# An antibody against a plasmid stabilization protein

This site poses a problem of mixed chemistry. Its helices set greasy side chains among acidic and basic ones, so a binder must cover the former without stranding or repelling the latter. The target is a plasmid stabilization protein from Planctomycetia, and the binder is an antibody Fv. All structures and binding outcomes here are computed, and none is measured.

Target: MKPTTLHEDAEAELCQALEYYAGQRPGLDGEFRREFEEALKRIRENPLTYAVEDDDGVRYCPLRRFPYTLVYVDLNDCVWVAAMAHQHRRPRYWAIRRPSV

Starting design: VH: DVQLQESGPSLVKPSQTLSLTCSVTGDSITSDFWSWIRKFPGNRLEYMGFVSSGGFAIYNPSLKSRISITRDTSKNQYYLDLNSVTTEDTATYYCANWSFDYWGQGTLVTVSA VL: DIVLTQSPATLSVTPGNSVSLSCRASQSVSETLHWYQQKSHESPRLLIKYANELQSGIPSRFSGSGSGTDFTLSINSVETEDFGMYFCQQVNNSASTFGGGTKLEIK

HC and LC mark the binder's heavy and light chains, each numbered sequentially; residues without a chain label belong to the target. Each design is built on, and compared with, the incumbent, the best design so far.

## CDR-H2 and the light-chain loops

Is the design with HC S52N and HC F100E worse at binding than the incumbent?

Prediction: Yes, far worse. HC S52 hydrogen-bonds to E11 from CDR-H2, while HC F100 in CDR-H3 only grazes R33. The variant finds no reliable placement, so neither substitution can be singled out.

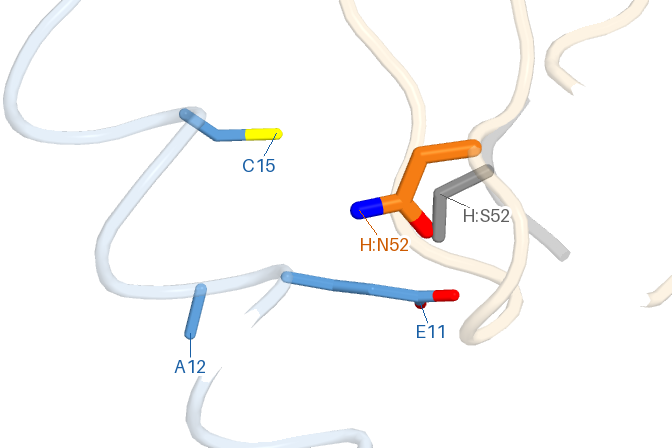
HC S52N, overlaid on the earlier pose near E11, A12 and C15, with the old side chain gray, the new orange and target residues blue. Throughout, dashed lines are the polar contacts of just the one model drawn; only those that persist from model to model count as bonds in the text.

Might LC E31R with LC Y50I make a weaker binder?

Prediction: Yes, much weaker. LC E31 in CDR-L1 forms a salt bridge with R34, and LC Y50 in CDR-L2 rests on R34 and hydrogen-bonds to E37. No dependable pose emerges. Arginine would face a like charge, and isoleucine lacks tyrosine's hydroxyl.

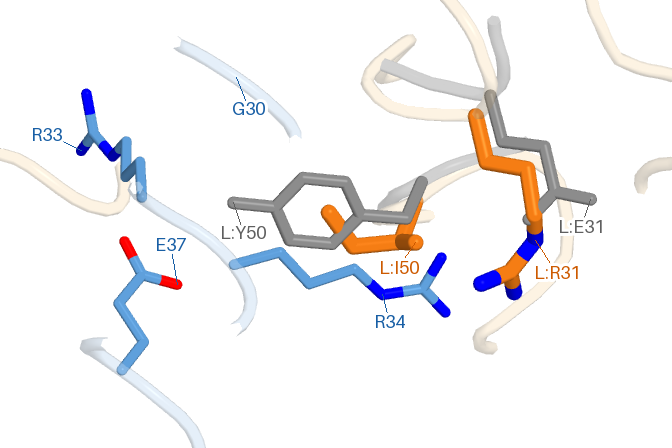
LC E31R and LC Y50I, overlaid on the earlier pose near R34 and E37.

Does binding get worse or better with HC S31R, HC I58L and LC T32D?

Prediction: Most likely neither. LC D32 trades packing on G30 and E31 for a salt bridge with R34, HC L58 moves from C15 to L18 while keeping E19, and HC R31 only brushes the target. The pose shifts and HC F56 leaves E8 and E11, so gains may offset losses. Nothing is kept.

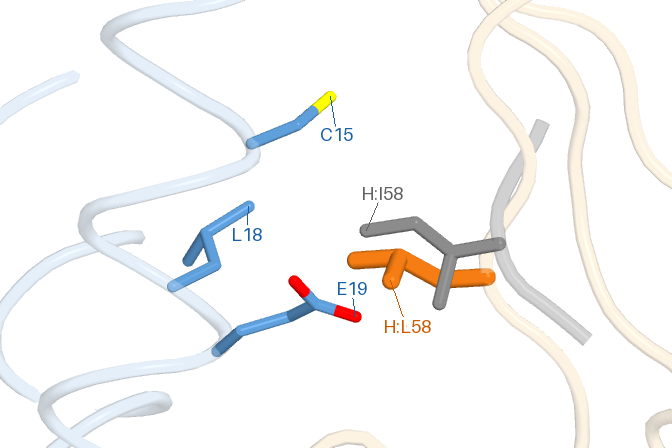
HC I58L beside C15, L18 and E19.

## The edges of the interface

Is the design with HC S31R and HC S99G a worse binder?

Prediction: No, it's better, and becomes the incumbent. In CDR-H1, the longer HC R31 now packs against P3, which serine hardly reached. HC 99 just skims R33 with either residue. The added packing may help, but the two substitutions share the result.

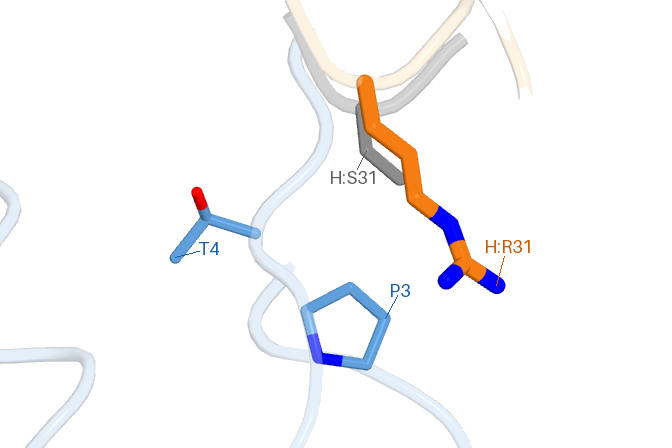
HC S31R beside P3 and T4.

Would HC S53D, LC S28Y and LC N92D weaken binding?

Prediction: Yes, greatly, with no trustworthy pose. HC S53 hydrogen-bonds to E11, LC N92 lies against D29, and LC S28 scarcely meets P26. Both new aspartates would face acidic partners, making repulsion a plausible cause.

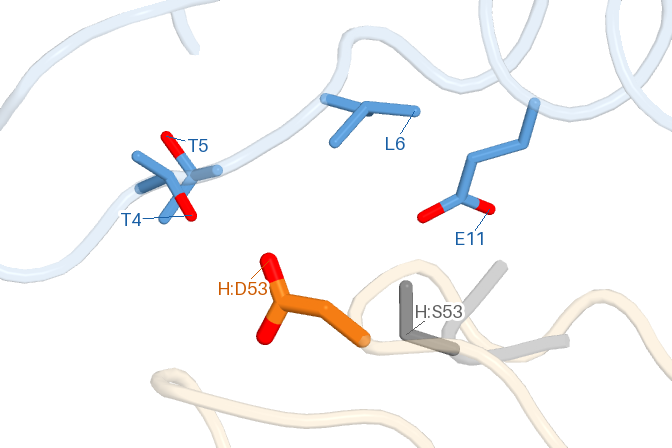
HC S53D near L6 and E11.

## CDR-H3 and the surface around R33 and R34

Can you tell me whether HC W98Y with LC N93W helps or hurts binding?

Prediction: It most likely hurts, badly. HC Y98 hydrogen-bonds to R33 but loses tryptophan's packing on L18 and F36. LC W93 covers C15, L18 and E19, yet gives up a hydrogen bond to R33, while HC F50 leaves C15. The added bulk may displace its neighbours.

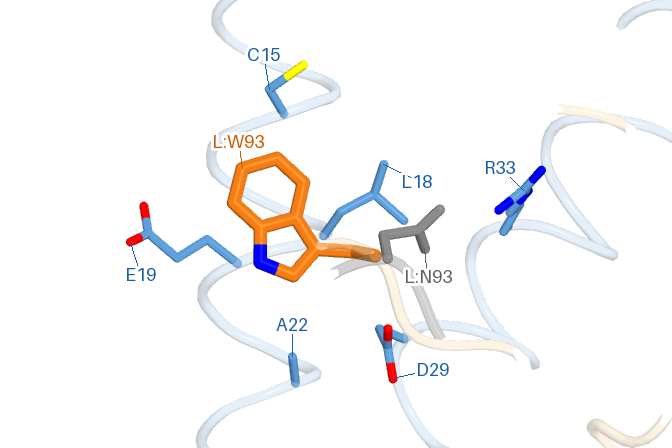
LC N93W among C15, L18, E19 and R33.

Does the design with HC W98V and LC S28G bind worse than the incumbent?

Prediction: Yes, far worse, and its placement is uncertain. LC S28 has little contact to lose. The likelier problem is that valine is too small to span L18, R33 and F36 as HC W98 does.

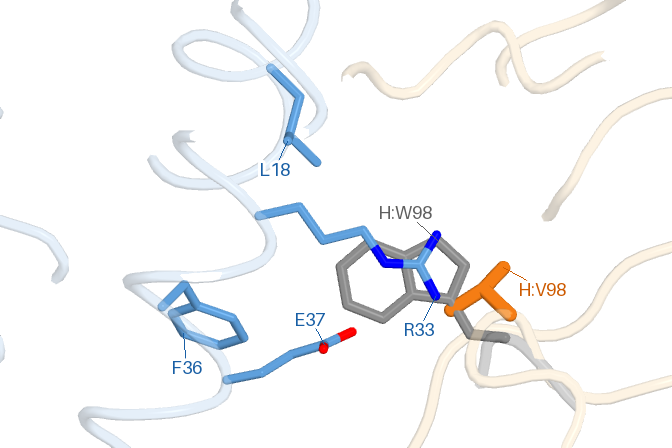
HC W98V, overlaid on the earlier pose near L18, R33 and F36.

Might LC T32D, LC E53Q and LC S94A make the binder weaker?

Prediction: Not weaker; stronger, in fact, and all three carry forward. LC D32 pairs with R34, which also gains a hydrogen bond from LC S30. LC Q53 gives up its own salt bridge with R34 but removes a negative charge near E38. LC A94 makes a backbone hydrogen bond to D29. LC T32D also appeared in the earlier tie, so its companions seem to matter.

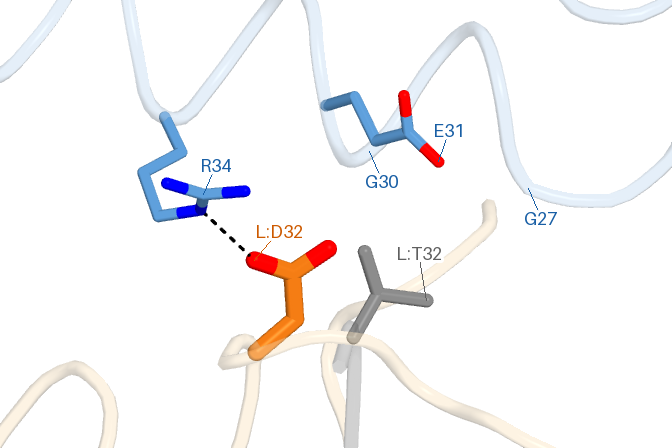
LC T32D beside G30, E31 and R34.

Is binding better or worse with HC G54S and HC W98M?

Prediction: Worse, most likely. HC S54 adds packing on E8 and another hydrogen bond to E11. HC M98 holds R33 but loses F36, again suggesting that tryptophan's broad ring matters.

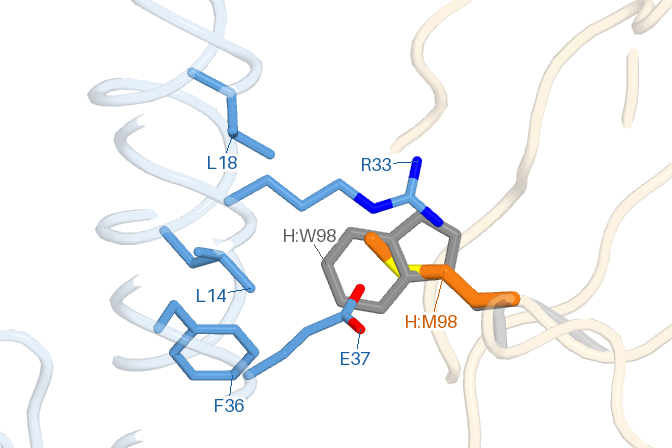
HC W98M near L18, R33 and F36.

## The polar contacts of CDR-H2 and the light chain

Is the variant with LC Q53E and LC N92L a poorer binder?

Prediction: Yes, much poorer. The restored LC E53 makes no lasting contact, and LC Y50 stops packing on E37. LC L92 keeps asparagine's contacts with G27 and G30. These modest changes do not explain so large a drop.

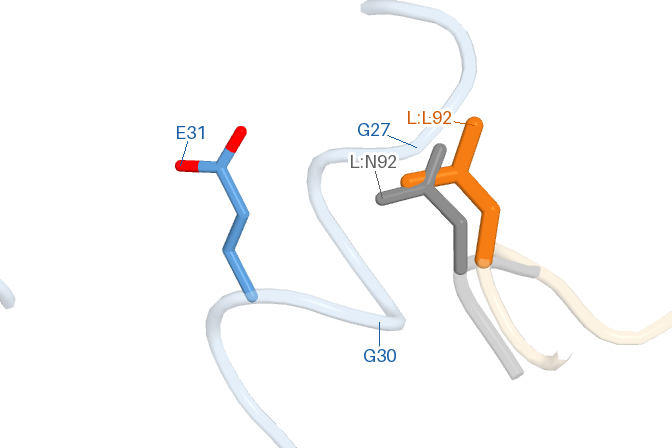
LC N92L beside G27, G30 and E31.

I wonder whether HC F33L, HC S53V and LC E31D weaken binding?

Prediction: Yes, severely. HC L33 barely reaches E11 and L14, where phenylalanine packed. HC V53 bonds to E11 only through its backbone, and HC S52 loses its bond there. LC D31 preserves the R34 salt bridge, which points toward the heavy-chain substitutions.

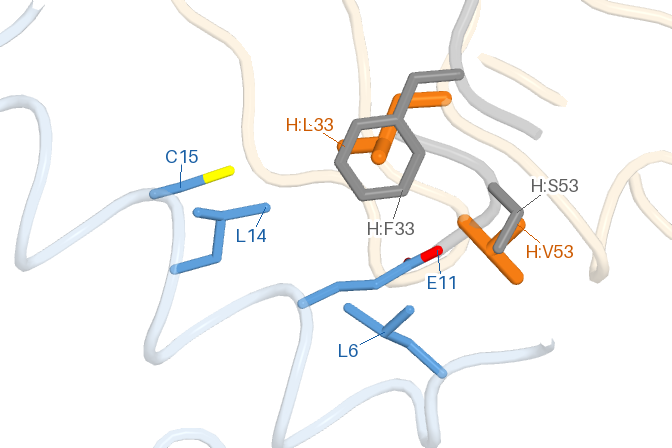
HC F33L and HC S53V around E11, L14 and C15.

Which way does binding go with LC D32S and LC Y50F?

Prediction: Down, most likely. LC S32 cannot form the R34 salt bridge, and LC S30 loses its bond to R34 too. LC F50 still packs on R34 and E37 but has no hydroxyl to offer E37. Shape alone appears insufficient here.

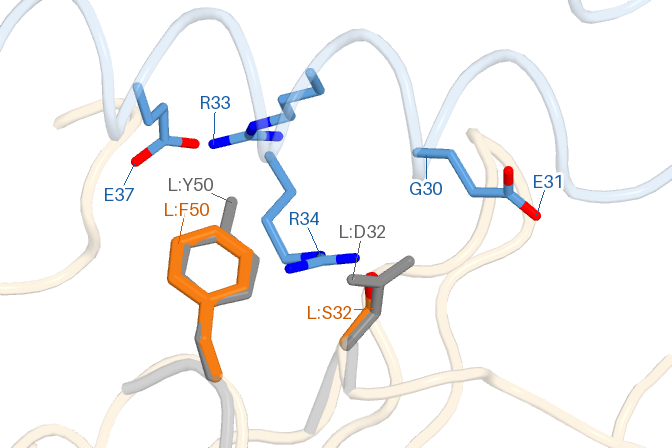
LC D32S and LC Y50F around R34 and E37.

Is the design with HC S53I, HC G54E and LC N92V worse at binding?

Prediction: Yes, far worse, and it docks differently. HC 53 and HC 54 abandon their hydrogen bonds to E11: the isoleucine grazes R64 and the glutamate pairs with it. LC V92 moves from G27 and G30 to R89. Losing a hydroxyl and adding an acid beside E11 may disfavor the original site.

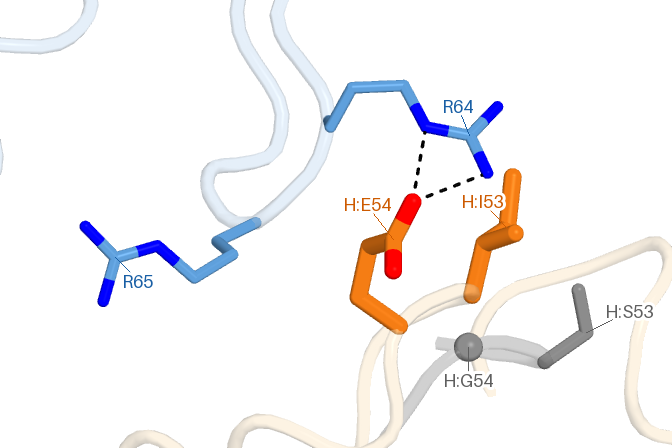
HC S53I and HC G54E near R64 and R65, with the old binder overlaid on the new pose.

Would HC F100M with LC D32N make a weaker binder?

Prediction: Yes, weaker. HC M100 loses even the faint touch on R33. LC N32 resembles aspartate but is uncharged, and both the salt bridge and the LC S30 bond to R34 disappear. Together with the serine variant, this suggests that the charge matters.

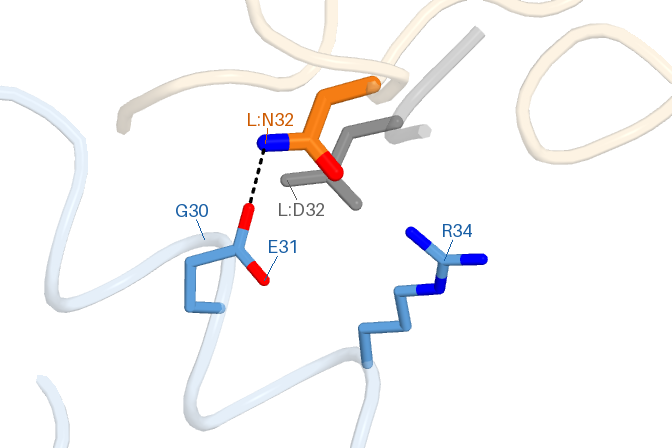
LC D32N beside G30, E31 and R34.

## The helix carrying E8 and E11

Does binding worsen or improve with HC G54F and LC N92T?

Prediction: It most likely improves, giving a new incumbent. HC F54 keeps the backbone bond to E11 and packs on E8 and E11, probably against their carbon stems. LC T92 lies against G27, D29 and G30, though without the backbone bond to G30. HC S53 gains a backbone bond to E11, while HC R31 leaves P3 and LC K49 loses its salt bridge with E37. Neither substitution is tested alone.

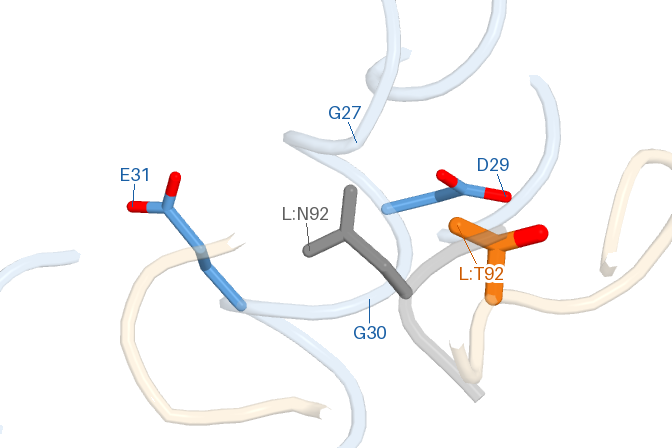
LC N92T against G27, D29 and G30.

Is the variant with HC F33Y and HC F54D a worse binder than the incumbent?

Prediction: Yes, far worse, with a different pose. HC Y33 packs on P67 instead of E11 and L14, and HC D54 leaves E8 and E11 to pair with R64. As with glutamate, an acid at HC 54 may be repelled by the original site.

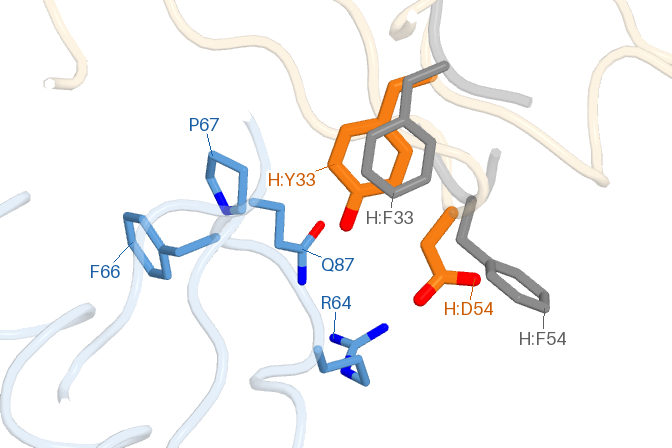
HC F33Y and HC F54D near R64 and P67, with the old binder overlaid on the new pose.

## What the target wants

The best design overall carries HC S31R, G54F and S99G with LC T32D, E53Q, N92T and S94A. It is predicted to bind far better than the start, with a confidently modelled interface.

Final design: VH: DVQLQESGPSLVKPSQTLSLTCSVTGDSITRDFWSWIRKFPGNRLEYMGFVSSFGFAIYNPSLKSRISITRDTSKNQYYLDLNSVTTEDTATYYCANWGFDYWGQGTLVTVSA VL: DIVLTQSPATLSVTPGNSVSLSCRASQSVSEDLHWYQQKSHESPRLLIKYANQLQSGIPSRFSGSGSGTDFTLSINSVETEDFGMYFCQQVTNAASTFGGGTKLEIK

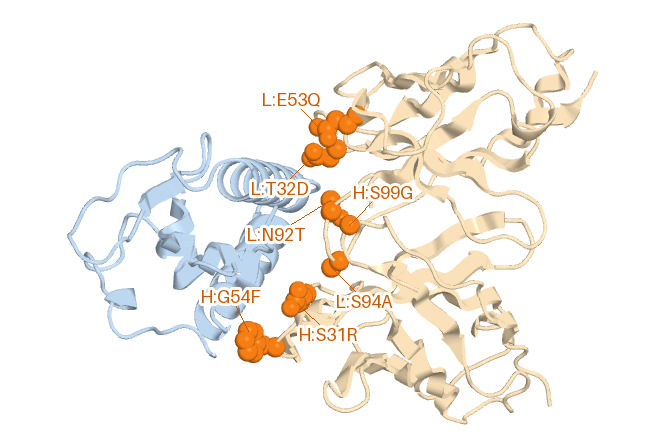
The final complex, with the target pale blue, the binder pale orange and side chains that differ from the start as orange spheres.

Because substitutions come in groups, lessons about single positions are inferences. Along the helix from E8 to E19, the predictions favor small hydroxyl side chains at HC 52 and 53 for E11, surrounded by phenylalanines at HC 33, 50, 54 and 56 and isoleucine at HC 58. They favor tryptophan at HC 98, reaching both R33 and F36.

On the light chain, they favor acids at LC 31 and 32 for R34, tyrosine at LC 50 for E37, and a neutral LC 53 near E38. Compact polar residues at LC 92 and 93 suit the surface around D29.

They disfavor acids facing E11 or D29, a positive charge facing R34, smaller residues at HC 33 or 98, and the loss of hydroxyls that bond to the target's glutamates.